The target was a forkhead-associated protein from Spirochaetales, or possibly one domain of it. Its binding site lay mainly on β-strands, where aromatic and aliphatic side chains mixed with lysines, and extended onto neighboring loops and a short helix.

Target sequence: MGYKYCSEGHIMDPSWKYCPVCLAPLAGWLLTLDKEGKAHKFYTIHEGKSFLGAGADCELRVLGQGLSRQQAYITIIDGLCNIVDMGNGDCMKVNDVETTRSSLIDGDLIQFGEAVFKIKLL

Starting minibinder, 68 residues: SHSFDVRAFDKVLDAFKAHLRRGGPATEDGVRAFVERVARENGISPDDARIIQEPILMVARARALRAQ

Every statement about binding here rests on a prediction, with structures and outcomes computed rather than measured.

At the start, the binder's Phe4, in its opening loop, formed a backbone hydrogen bond with target Ala39. Its Phe9 in helix 1 and Pro55 in helix 3 both rested on target Trp29 and Phe42, while its Asp10 made a salt bridge with target Lys120. Each variant was compared with the parent sequence, meaning the best design up to that point.

Mutating phenylalanine 9 to glycine was predicted to diminish binding. The ring had lain against target Trp29, Phe42 and Lys120, whereas glycine kept no stable contact. Removing the side chain probably left a hydrophobic gap, and glycine also tends to loosen helices.

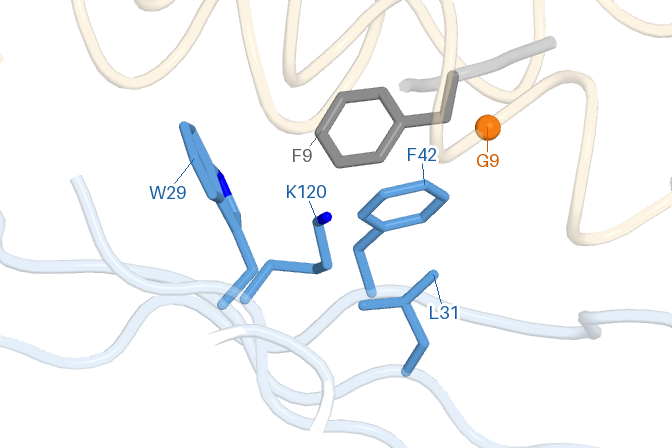
Phenylalanine 9 (gray) to glycine (orange), with target Trp29, Leu31, Phe42 and Lys120 in blue. In every panel, a dashed line is a polar contact in that particular model; the text counts only contacts that most of the models share.

With proline 55 changed to aspartate, predicted affinity fell sharply. Proline had covered target Trp29 and Phe42, but this variant could not be placed reliably on the target. Stripping water from a carboxylate to bury it against aromatic rings was presumably too costly.

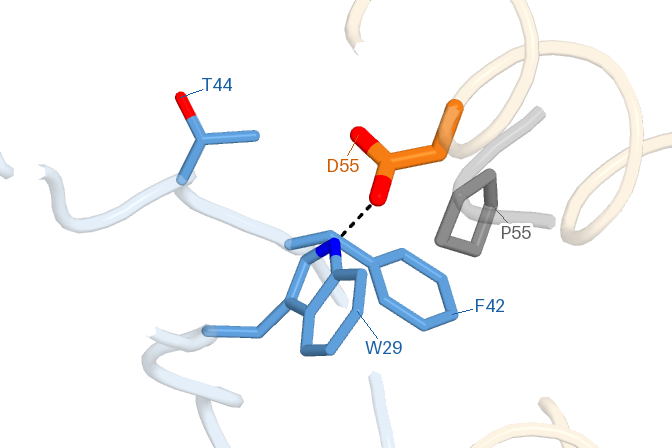
Proline 55 to aspartate, near target Trp29, Phe42 and Thr44.

Proline 55 to valine left predicted affinity about the same. Valine, also small and nonpolar, met the same target rings, Trp29 and Phe42. New contacts elsewhere, including binder Leu65 with target Cys22, brought no net benefit, and the parent sequence kept proline.

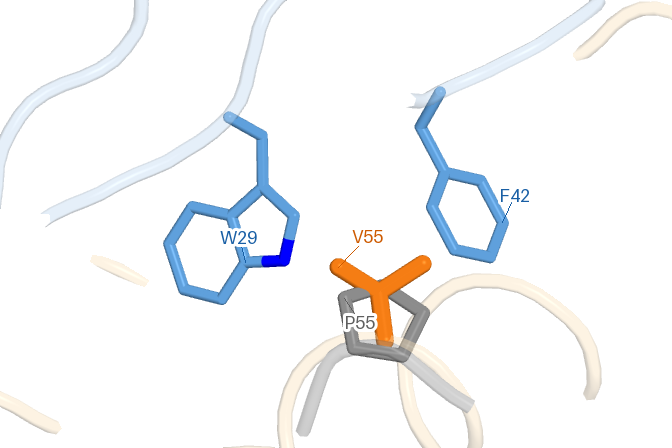
Proline 55 to valine, beside target Trp29 and Phe42.

The variant carrying phenylalanine 9 to tyrosine was expected to be a weaker binder. On the target, the new ring retained Lys120 and reached Leu31 but lost Trp29 and Phe42. Accommodating the hydroxyl may have drawn it away from those aromatic partners.

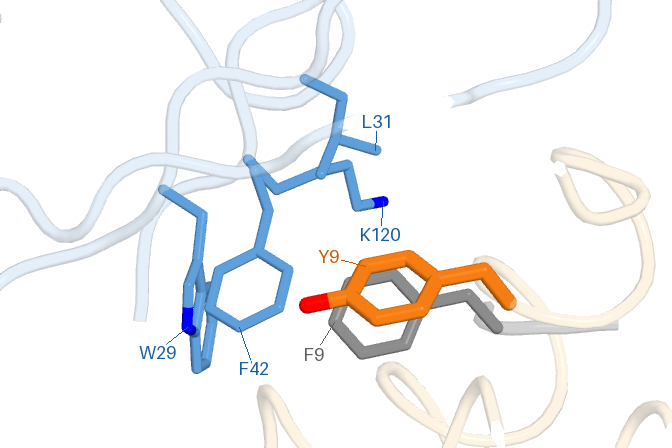
Phenylalanine 9 to tyrosine, among target Trp29, Leu31, Phe42 and Lys120.

Changing proline 55 to tyrosine made the design far less likely to bind, by the model. Tyrosine still touched target Trp29 and Phe42, so the contacts alone did not explain the drop. A large, rigid ring with a polar tip may have fitted the space poorly.

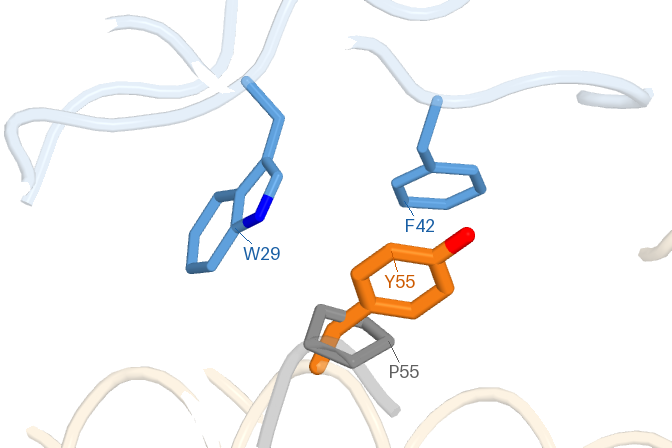
Proline 55 to tyrosine, with target Trp29 and Phe42.

Proline 55 to methionine was predicted to boost binding. The target partners were again Trp29 and Phe42, which suggested a better fit to the same surface. Methionine is nonpolar and flexible enough to mold itself to aromatic rings, and it suits a helix better than proline does. This variant became the parent sequence.

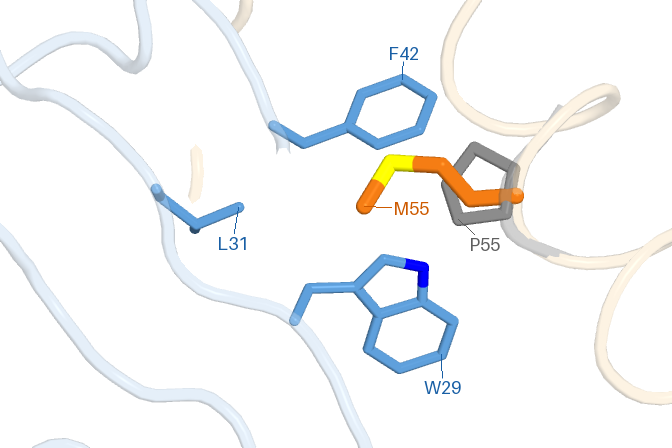
Proline 55 to methionine, near target Trp29, Leu31 and Phe42.

Predicted affinity fell steeply on mutating phenylalanine 9 to arginine. In the new parent sequence, the ring sat against target Trp29 and Lys120; with arginine, no dependable binding arrangement emerged. A positive charge was probably unwelcome in a hydrophobic spot beside a lysine.

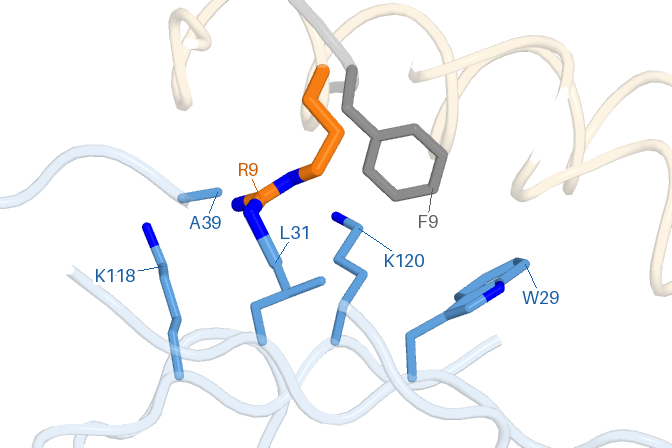
Phenylalanine 9 to arginine, with target Trp29, Leu31, Ala39, Lys118 and Lys120.

Phenylalanine 9 to tryptophan lowered predicted affinity. The larger ring preserved the contacts with target Trp29 and Lys120, but nearby binder Leu13 lost its hold on target Leu122. Aromatic character was apparently not enough, perhaps because the extra bulk disturbed the seating of helix 1.

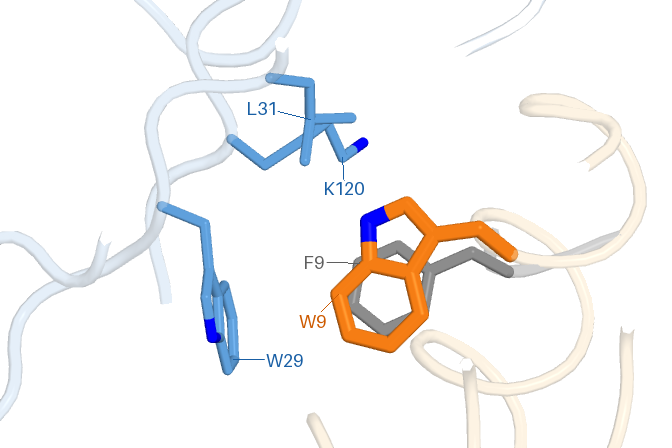
Phenylalanine 9 to tryptophan, beside target Trp29, Leu31 and Lys120.

Mutating methionine 55 to threonine was expected to give a much weaker binder. Threonine still reached target Trp29 and Phe42, but other contacts disappeared, including binder Glu54 with target Phe42. A short, polar, β-branched side chain probably covered the rings less well and supported the helix less than methionine had.

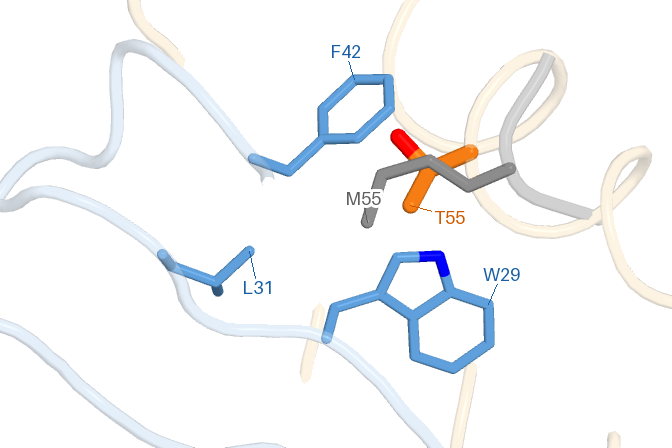
Methionine 55 to threonine, with target Trp29, Leu31 and Phe42.

Phenylalanine 9 to glutamine was predicted to diminish binding greatly. The side chain left target Trp29 and Lys120 and only grazed target Lys38 and Ala39. The binder shifted as well, bringing its Asp14 near the like charge of target Asp106. A polar amide seemed a poor substitute for the hydrophobic ring.

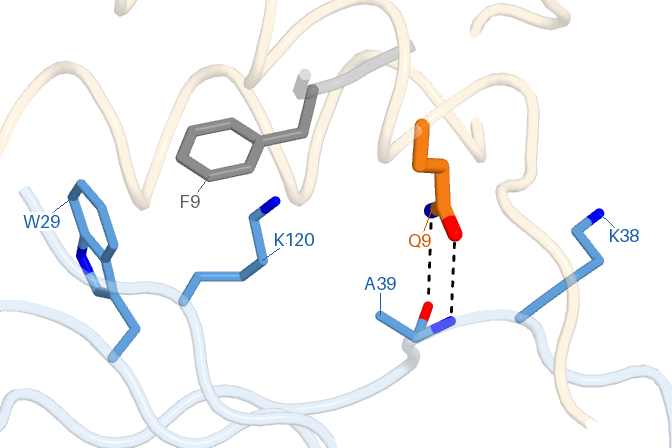
Phenylalanine 9 to glutamine, near target Trp29, Lys38, Ala39 and Lys120.

Shortening isoleucine 51 to valine, in helix 3, made little difference to predicted binding. Both side chains leaned on target Phe42, so isoleucine's extra carbon appeared dispensable. The mutation was not carried forward.

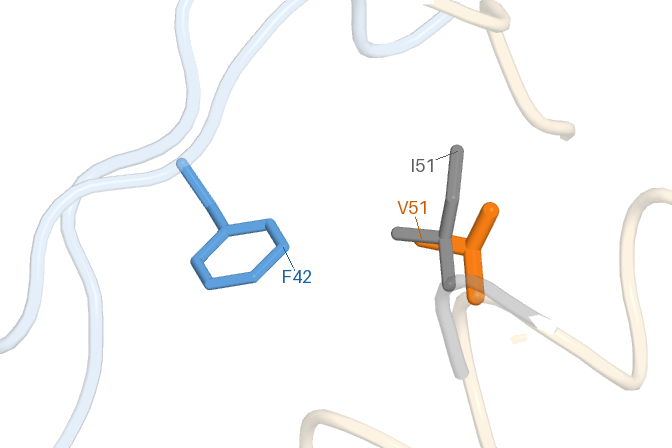
Isoleucine 51 to valine, beside target Phe42.

Predicted affinity held roughly steady when serine 3, in the opening loop, was changed to phenylalanine. The residue traded target Lys38 for target His40, while contacts elsewhere were both gained and lost. The added ring offered no evident advantage, and serine stayed.

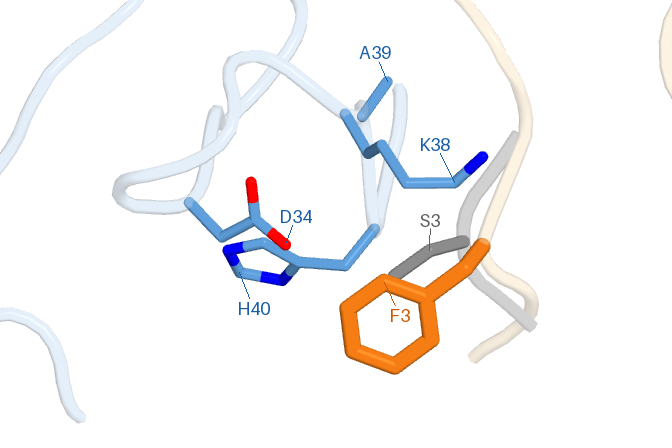
Serine 3 to phenylalanine, with target Asp34, Lys38, Ala39 and His40.

Aspartate 5 to serine, in the same loop, made the design more likely to bind, by the model. Either residue merely brushed target Lys38, so direct contacts did not account for the gain. The effect may have been indirect: binder Leu13 moved from target Leu122 to Trp29, and binder Lys17 settled against that leucine. The mutation joined Met55 in the parent sequence.

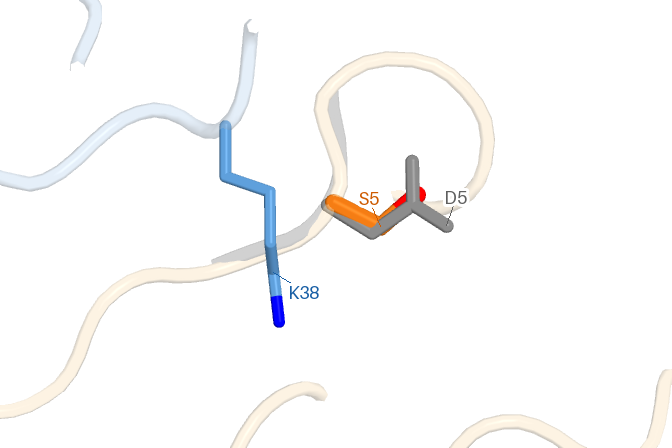
Aspartate 5 to serine, near target Lys38.

On changing alanine 62 to asparagine in helix 3, predicted affinity rose. Alanine had scarcely reached target Leu26, whereas asparagine hydrogen-bonded to the target backbone at Cys22, Ala24 and Leu26 and nestled against Pro25 and Leu26. An amide can both donate and accept hydrogen bonds, which likely suited this exposed stretch of main chain. Binder Val59 and Leu65 also gained nonpolar contacts along it, and Asn62 was carried forward.

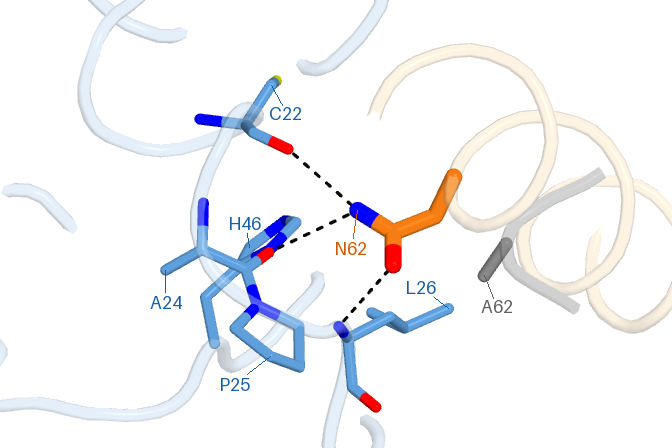
Alanine 62 to asparagine, among target Cys22, Ala24, Pro25, Leu26 and His46.

The variant with arginine 66 changed to methionine was expected to bind about as well as the parent sequence. Near the end of helix 3, methionine gave up arginine's hydrogen bond to the backbone of target Leu23, but stayed against Leu23 and Pro25 and added target Ala24. The loss and gain may have canceled, and arginine was retained.

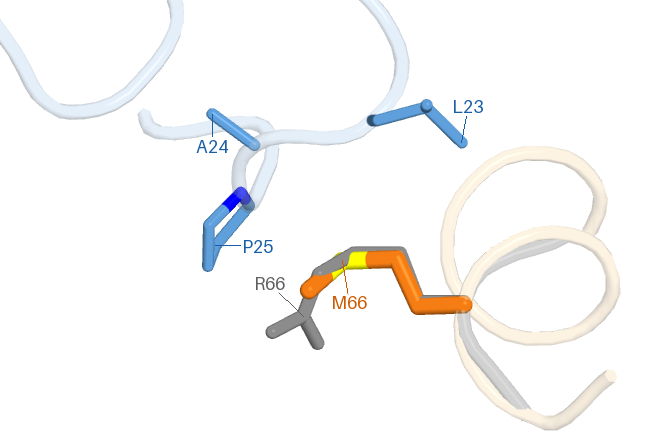
Arginine 66 to methionine, beside target Leu23, Ala24 and Pro25.

Phenylalanine 4 to histidine reduced predicted affinity. Phenylalanine had rested on target Ala39 and Phe42, but histidine held no lasting contact, and even the backbone hydrogen bond to Ala39 vanished. Binder Ser3 also let go of target Lys38 and His40, suggesting that the hydrophobic ring had pinned the loop in place.

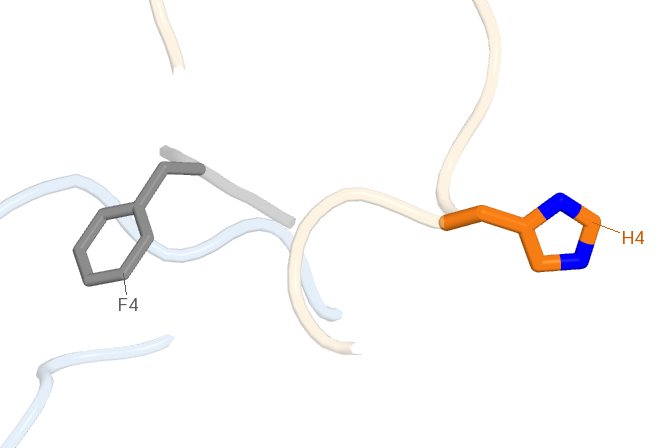
Phenylalanine 4 to histidine, with the old binder overlaid on the new pose and no target residue close enough to draw.

Reversing a charge in helix 1, lysine 17 to glutamate, was predicted to weaken binding. Lysine had formed a salt bridge with target Asp106, donated a hydrogen bond to the backbone of target Leu121 and lain along target Leu122. Glutamate kept only a glancing contact with Leu122. Its carboxylate could replace neither polar interaction and was probably repelled by the aspartate.

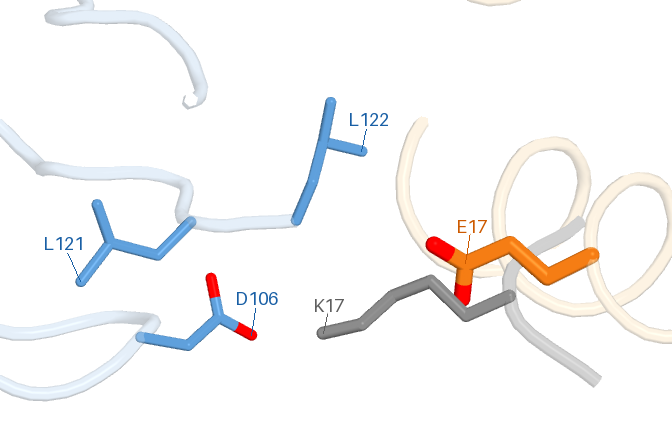
Lysine 17 to glutamate, with target Asp106, Leu121 and Leu122.

By the model, phenylalanine 9 to proline left the design much less likely to bind. Contacts with target Trp29 and Lys120 gave way to a faint touch on target Ala39, and binder Phe4 lost its backbone hydrogen bond to that alanine. Besides removing the ring, proline may have distorted helix 1 and displaced the preceding loop.

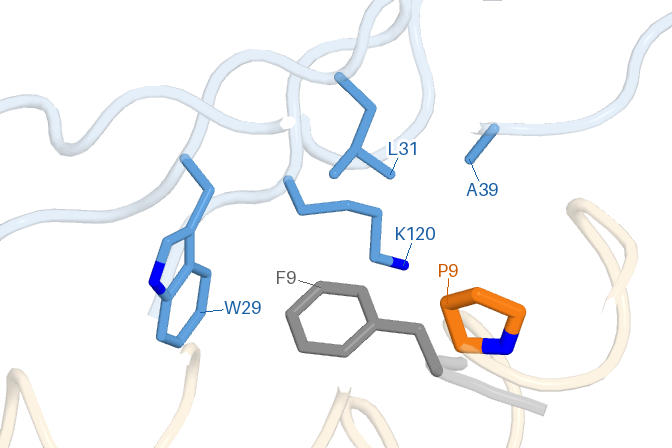
Phenylalanine 9 to proline, near target Trp29, Leu31, Ala39 and Lys120.

The best design overall combined proline 55 to methionine, aspartate 5 to serine and alanine 62 to asparagine. It was expected to be a far stronger binder than the starting sequence, and its interface was modeled with confidence.

Final sequence: SHSFSVRAFDKVLDAFKAHLRRGGPATEDGVRAFVERVARENGISPDDARIIQEMILMVARNRALRAQ

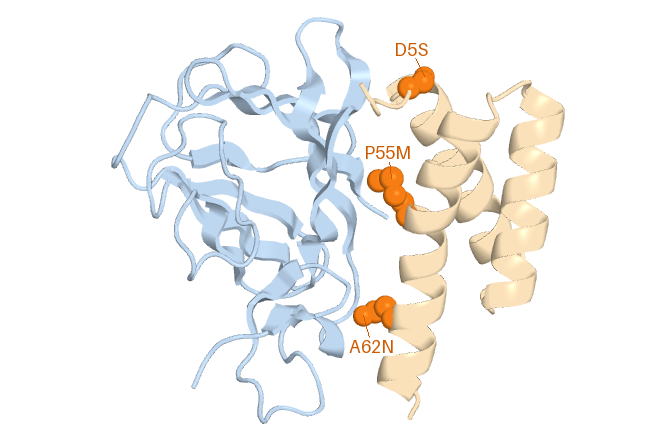
The whole final complex, with the target in pale blue, the binder in pale orange and side chains that differ from the start as orange spheres.

Taken together, the predictions favored a binder that covered target Trp29 and Phe42 with well-fitted nonpolar side chains. On the binder, that meant phenylalanine at position 9, where it outperformed every replacement tried, flexible methionine at 55, and phenylalanine at 4, where the loop paired with the target backbone. Around this core, they favored specific polar partners: lysine at 17 facing target Asp106, and asparagine at 62 facing the target backbone from Cys22 to Leu26. Serine was preferred to aspartate at binder position 5, while positions 3, 51 and 66 tolerated the mutations tested. The choices to avoid were charged or polar side chains in the core, oversized rings at 9 or 55, glycine or proline at 9, and a negative charge at 17.